User: What surface does this minibinder cover on its target, a CheW-like domain-containing protein from Candidatus Firestonebacteria?

Target: MIQEKQFSLLLFSISGNKYFIDINFLLEIIPFQAITRLPGSSEKITGITNYRGQIIGVFDLPQILNITEDKDRKNRIIVVKNNKENFGFAVSRVFEVAYINKDDIKKSYGMFTFIASYKGEEIEVLNPAKISQEEK

Starting binder: HSKIEKKFKKFVKSYKKRLKKLKSAAKKSKNKKKSIKFKKLYQNLEQFVLKVLFKYFKKLGFGFFEIIRYLNEVFQNV

Structure prediction before any mutation:
């Protein structure tokens, strides 16, 4: 039995690389704002910031994804919720929401749920649960 | 409560008092330059306190999200 499933995925970029995130995890896209660095934290954590009166952690996606250089200015913070944890990550640019059929996806591993084919490109879909698992 | 928690509460109480004083001074200042100065002092002290608290709990073996939840509880009433 073929199950019809369509994904609603937010397209964004970091260091010239494009990624998706499922909008089901998305709380808000906010303008970039100051991040307080935390001595003793993992190199995969940029620091903390204030989101609607809450302190949230901000993760360093380039470090988590093993991107060795981040040349692009960060202009947005994507705020997500996974289970009961709110956290964010800074990105270069946010684009559109794409609607992807299951026929246009392939299995992936690691920090990604799957790979989606979109406008002639293969784009990896981030898994917020894997991002937050980098910290205990 | 543990001995560590008691010592920690004194630290938090002391810095919350200082933060409230700076916030009040910034709000009451008629001089824009003085108001901006007090706001910057508030921000610097707040960042310092958050860094110290994070490092303290990290040394005690608490997880990142556990610490963030506690920091939110501590600063809820400032």
């Amino acid at each position: 039995m073929i199950q019809e499933k369509q994904f609603s995925l937010l397209l964004f970029s970091i260091s010239g690389n494009k990624y998706f995130i499922d909008i089901n995890f998305l709380l808000e896209i906010i303008p970039f704002q100051a991040i307080t660095r935390l001595p003793g934290s993992s190199e995969k954590i940029t620091g903390i910031t204030n989101y609607r009166g809450q302190i949230i952690g901000v993760f360093d996606l380039p470090q988590i994804l093993n991107i060795t250089e981040d040349k692009d200015r960060k202009n947005r913070i994507i705020v997500v919720k996974n289970n009961k944890e709110n956290f964010g990550f800074a990105v270069s640019r946010v684009f559109e929401v794409a609607y992807i059929n299951k026929d246009d996806i392939k299995k992936s591993y690691g920090m990604f749920t799957f790979i989606a084919s979109y406008k002639g490109e293969e784009i990896e879909v981030l898994n917020p649960a894997k991002i937050s698992q980098e910290e205990k | 409560h543990s001995k560590i928690e008691k010592k920690f509460k004194k630290f938090v109480k002391s810095y919350k008092k200082r933060l409230k004083k700076l916030k009040s001074a910034a709000k009451k200042s008629k001089n824009k330059k003085k108001s901006i100065k007090f706001k910057k002092l508030y921000q610097n002290l707040e960042q310092f306190v958050l860094k110290v608290l994070f490092k303290y709990f990290k040394k005690l073996g608490f997880g990142f999200f556990e610490i963030i939840r506690y920091l939110n509880e501590v600063f809820q009433n400032v």

Advisor: It covers a largely hydrophobic patch formed by the target's strand residues Ile48, Ile55, Phe59 and Phe87, bordered by the loop from Thr36 to Ser41, by Glu85 and by the C-terminal tail. The binder lays Leu50 and Phe54 from its second helix, and Phe64, Phe65 and Ile68 from its third, against this surface. All structures and outcomes here come from computation, not from experiment.

User: What happens with glutamine in place of the binder's Phe65?

Advisor: Predicted affinity is about the same. The ring touches target Phe59, Glu85, Phe87 and Ser132, whereas glutamine keeps Phe59 and hydrogen bonds to the Glu85 backbone. That bond may offset some lost packing, although binder Arg69 also loses its salt bridge to target Glu85. Phe65 stays.

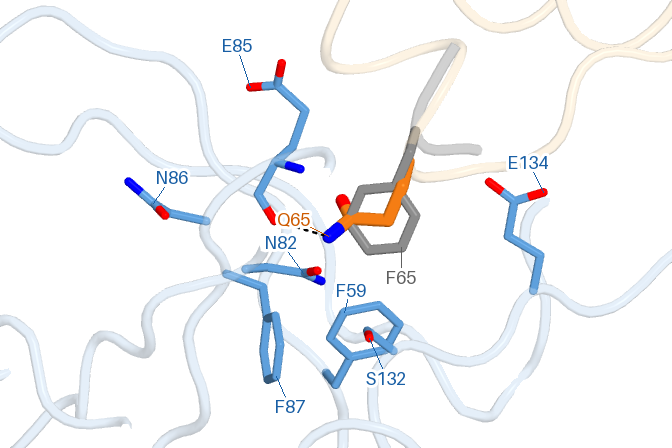
Glutamine in place of Phe65 near target Phe59, Glu85 and Phe87, with the old side chain gray, the new one orange and target residues blue. Only one of the repeated predictions is pictured each time, with dashes for its possible hydrogen bonds; the text goes by what most predictions agree on, which may be fewer bonds.

User: And asparagine in place of Phe65, with tryptophan in place of Leu71?

Advisor: This variant is a poorer predicted binder. Asparagine hydrogen bonds to the target's Ser132 backbone but leaves Phe59 and Phe87, while tryptophan rests against target Ile55, which leucine only grazes. Lost aromatic packing may outweigh the gains, but the two effects cannot be separated.

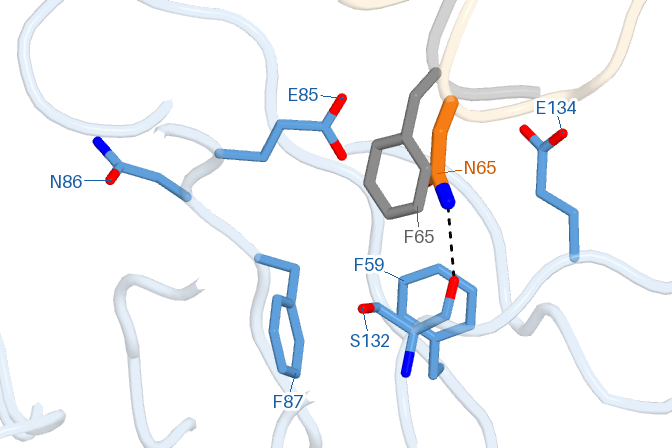
Asparagine in place of Phe65, with target Phe59, Glu85, Phe87 and Ser132.

User: How about leucine in place of Phe64 and tyrosine in place of Arg69?

Advisor: The pair is predicted to destabilize the complex. Leucine retains target Ile45, Phe59 and Glu135 but loses Gly57 and the backbone hydrogen bond with Lys136. Tyrosine gives up the salt bridge to target Glu85 and finds no lasting partner. Either loss could be responsible.

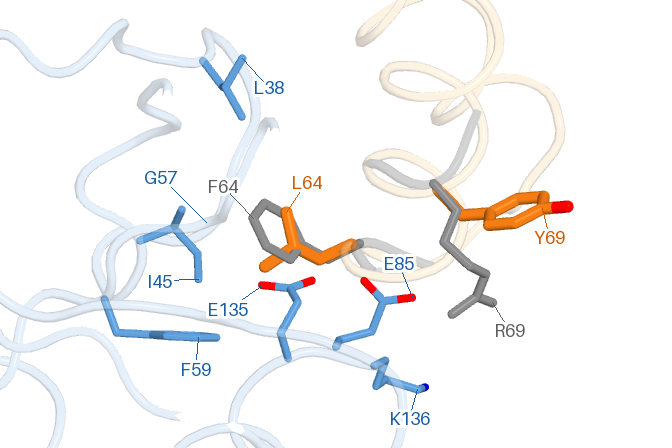
Leucine in place of Phe64 and tyrosine in place of Arg69, with target Ile45, Phe59 and Glu85.

User: What does methionine in place of Leu71 do?

Advisor: Predicted affinity is higher. Where leucine only brushes target Ile55, methionine settles against both Ile48 and Ile55. Its longer, flexible, nonpolar chain probably reaches surface that branched leucine cannot. This becomes the best design so far, and Met71 is carried forward.

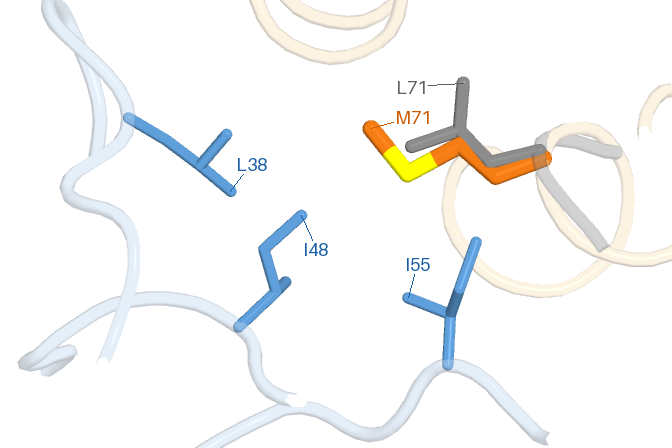
Methionine in place of Leu71, with target Ile48 and Ile55.

User: What about valine in place of Phe64?

Advisor: The calculation disfavors it. Phenylalanine spans target Ile45, Gly57, Phe59 and Glu135, but valine reaches only Ile45, and the backbone bond with Lys136 disappears. Together with the leucine variant, this suggests that the site needs a large side chain to fill it.

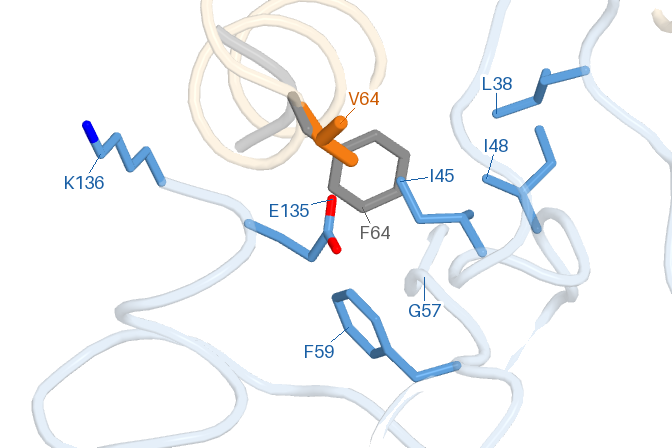
Valine in place of Phe64, with target Ile45, Gly57, Phe59 and Glu135.

User: Arginine in place of Lys58, together with isoleucine in place of Gly63?

Advisor: That variant is expected to be a weaker binder. Both original residues are at the fringe of the interface. Arginine now hydrogen bonds to the backbone of target Lys136, and isoleucine leans on the same residue. However, binder Arg69 loses its salt bridge and Met71 leaves target Ile48, so the new contacts may come at the expense of existing ones.

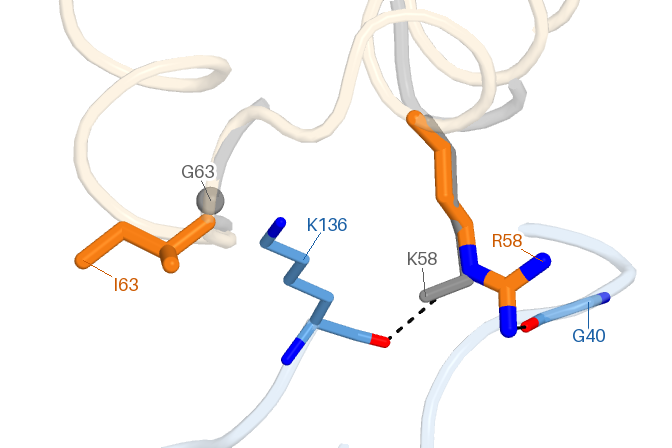
Arginine in place of Lys58 and isoleucine in place of Gly63, with target Gly40 and Lys136.

User: How does glutamine in place of Lys58 fare with serine in place of Asn72?

Advisor: Predicted affinity is lower. Glutamine hydrogen bonds to the backbone of target Gly40, which lysine hardly meets. Serine preserves asparagine's bond to the target's Ile55 backbone but shifts its packing from Ile55 to Gln54. Binder Phe65 also loses target Phe87 and Ser132. Neither substitution can be singled out here.

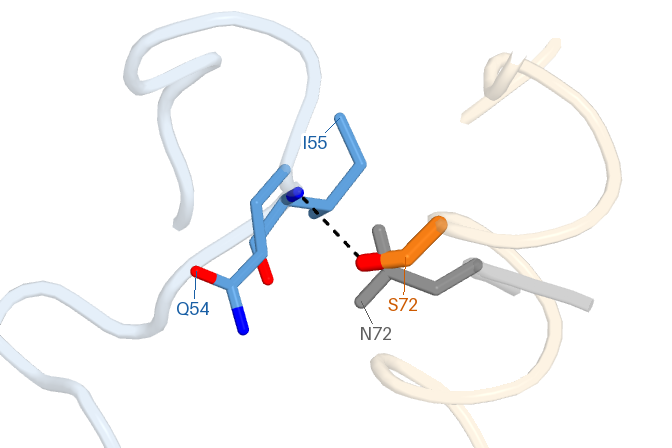
Serine in place of Asn72, with target Gln54 and Ile55.

User: And histidine in place of Leu50, with tyrosine in place of Phe54?

Advisor: Predicted affinity is essentially unchanged. Histidine meets target Ile48 and Ile55 as leucine does, and tyrosine meets target Leu38 and Ser41 as phenylalanine does, though binder Met71 slips off Ile48. Both may be tolerated, or their effects may cancel. Neither is kept from this variant.

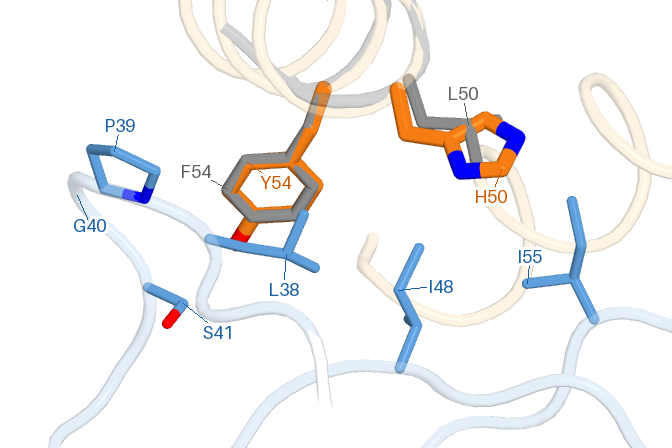
Histidine in place of Leu50 and tyrosine in place of Phe54, with target Leu38, Ser41, Ile48 and Ile55.

User: What about tyrosine in place of Lys51 and aspartate in place of Asn72?

Advisor: This is a far poorer predicted binder. Tyrosine keeps lysine's contact with target Pro39. Aspartate still bonds to the target's Ile55 backbone but packs against Gln54 instead, and binder Met71 loses both target isoleucines. A negative charge beside this hydrophobic patch may be costly, although the tyrosine could contribute too.

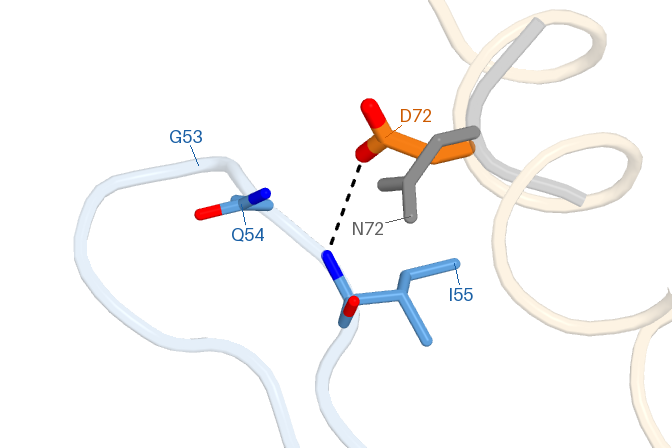
Aspartate in place of Asn72, with target Gly53, Gln54 and Ile55.

User: What does tyrosine in place of Phe65 do?

Advisor: The calculation shows no clear preference. The ring leaves target Phe59 and Phe87 for Glu135 and Lys136, stays beside Glu85 and Ser132, and gains a hydrogen bond to the Ser132 backbone. It looks like an even trade of hydrophobic for polar contact, and Phe65 remains.

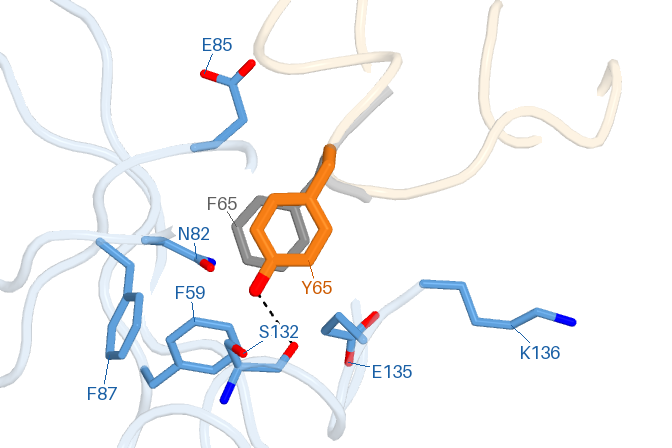
Tyrosine in place of Phe65, with target Phe59, Phe87, Ser132 and Lys136.

User: And tyrosine in place of Lys51, with arginine in place of Phe65?

Advisor: Together they are predicted to destabilize the complex. Tyrosine again just maintains the contact with target Pro39. Arginine leaves the target's Phe59 and Phe87, bonds to the Ser132 backbone and forms a salt bridge with Glu85. Binder Arg69 loses its own bridge to that glutamate, so the charge pair seems to be moved rather than added.

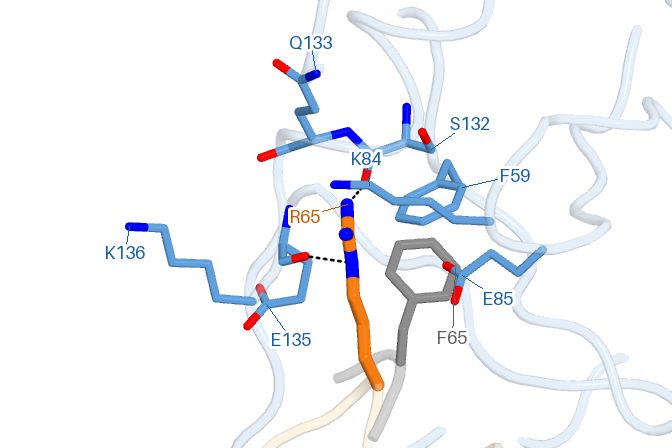
Arginine in place of Phe65, with target Phe59, Glu85, Ser132 and Lys136.

User: Suppose tyrosine in place of Phe65 comes with arginine in place of Met71?

Advisor: The result is expected to be a weaker binder. Tyrosine again swaps the target's phenylalanines for a bond to Ser132. Arginine keeps target Ile55 and bonds to the Gly53 backbone, but loses Ile48. Since the tyrosine alone makes little difference, arginine is the likelier cause, perhaps because its charge suits the isoleucines poorly.

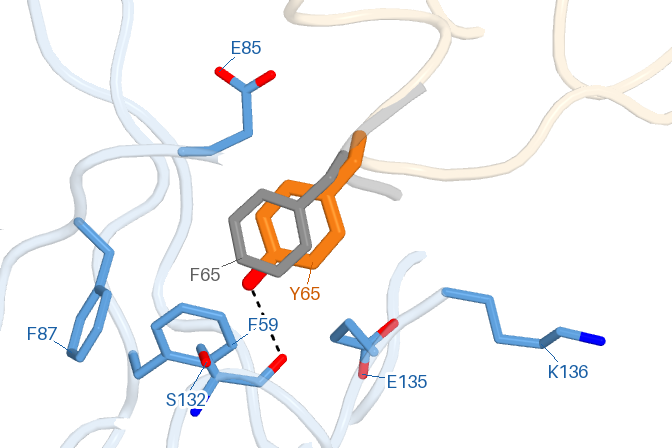
Tyrosine in place of Phe65, with target Phe59, Glu85, Ser132 and Glu135.

User: What about glutamine in place of Lys58 by itself?

Advisor: Predicted affinity falls. The hydrogen bond to the backbone of target Gly40 appears again, but binder Met71 loses target Ile48 and Ile55. A bond at the rim apparently does not make up for that packing. The earlier result with serine at position 72 therefore need not be due to the serine.

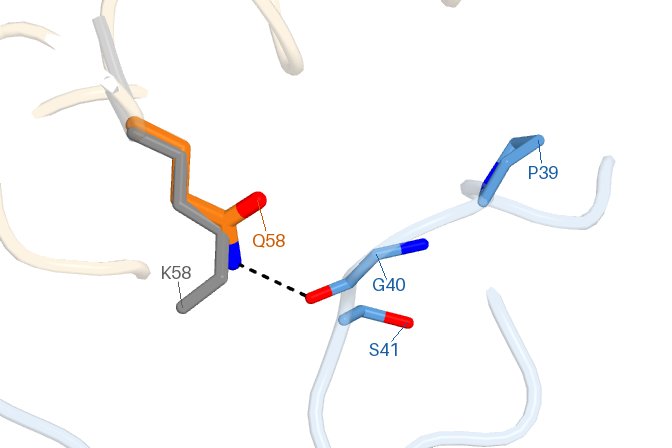
Glutamine in place of Lys58, with target Pro39, Gly40 and Ser41.

User: And histidine in place of Phe65?

Advisor: It is disfavored by the calculation. Histidine hydrogen bonds to target Glu85 and the Ser132 backbone but loses Phe59 and Phe87, and binder Arg69 loses its salt bridge. Glutamine and tyrosine each incur some of these losses with no clear penalty, so the contacts do not fully explain the difference.

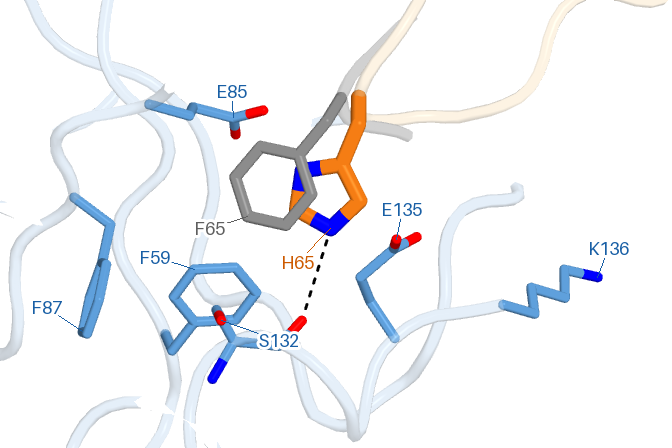
Histidine in place of Phe65, with target Phe59, Glu85, Phe87 and Ser132.

User: How about tyrosine in place of Phe54, with aspartate in place of Asn77?

Advisor: This pair is predicted to stabilize the complex. Tyrosine lies against target Leu38 and Ser41 just as phenylalanine does, and binder position 77, in a loop, has no persistent target contact either way. The contacts do not explain the gain, and neither substitution can take the credit alone. Both join Met71 in the best design so far.

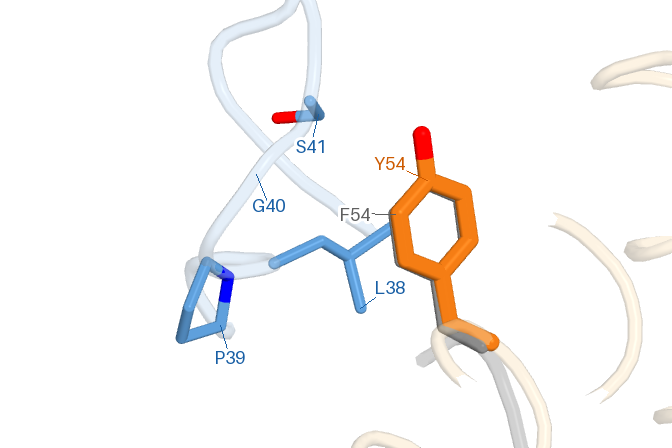
Tyrosine in place of Phe54, with target Leu38, Pro39, Gly40 and Ser41.

User: What happens with valine in place of Tyr54?

Advisor: Predicted affinity is much lower. Valine keeps target Leu38 but no longer reaches Ser41. Elsewhere, binder Lys51, Phe65 and Ile68 lose target Pro39, Phe87 and Ile55, respectively. A broad ring probably both covers this loop and helps seat the binder's helices.

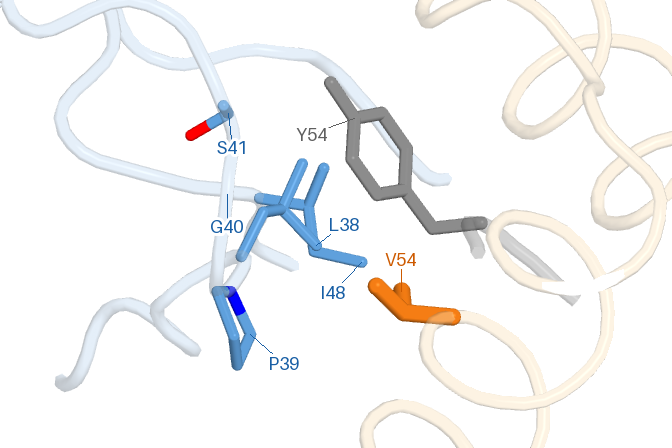
Valine in place of Tyr54, with target Leu38, Pro39 and Ser41.

User: And glutamate in place of Leu50, with threonine in place of Lys51?

Advisor: That is expected to be a much weaker binder. Glutamate abandons target Ile48 and Ile55 for Thr36, while the shorter threonine scarcely reaches target Pro39. A carboxylate is a poor partner for isoleucines, which plausibly explains much of the drop, though the pairing leaves that unproven.

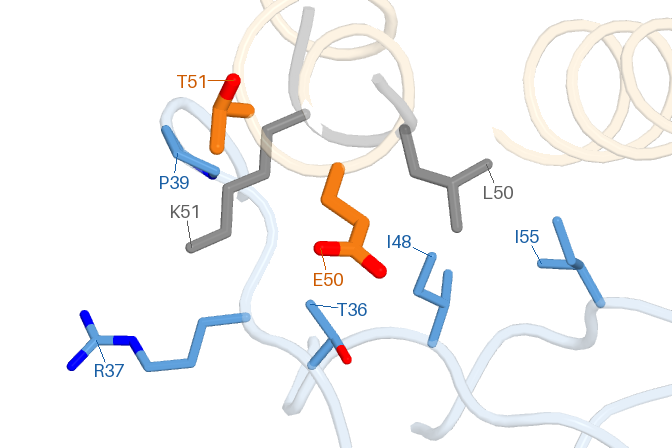
Glutamate in place of Leu50 and threonine in place of Lys51, with target Thr36, Pro39, Ile48 and Ile55.

User: Which design is best overall, and what does this target want from a binder?

Advisor: The best has tyrosine in place of Phe54, methionine in place of Leu71 and aspartate in place of Asn77. It is a far better predicted binder than the start, and its interface is modelled with confidence.

Final binder: HSKIEKKFKKFVKSYKKRLKKLKSAAKKSKNKKKSIKFKKLYQNLEQFVLKVLYKYFKKLGFGFFEIIRYMNEVFQDV

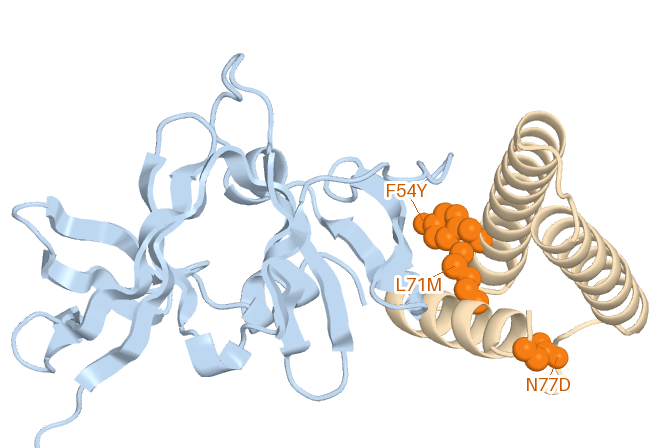
The whole final complex, with the target pale blue, the binder pale orange and the side chains that differ from the start as orange spheres.

The predictions favor covering target Ile48 and Ile55 with uncharged side chains: Leu50 and Met71 of the binder against both, and Ile68 against Ile55. They favor an aromatic ring at binder position 54, over target Leu38 and Ser41, and phenylalanine at 64, over target Ile45, Gly57 and Phe59. Position 65 is more forgiving, with phenylalanine, tyrosine and glutamine about equal, but histidine is disfavored.

Around this core, the best design keeps Lys51 against target Pro39, Arg69 paired with target Glu85, and Asn72 bonded to the target's Ile55 backbone. The predictions argue against shrinking the binder's rings at 54 or 64, and against adding rim hydrogen bonds from position 58 at the cost of central packing. Less certainly, since the evidence comes from paired substitutions, they also disfavor charges at binder positions 50, 71 and 72, beside the target's isoleucines.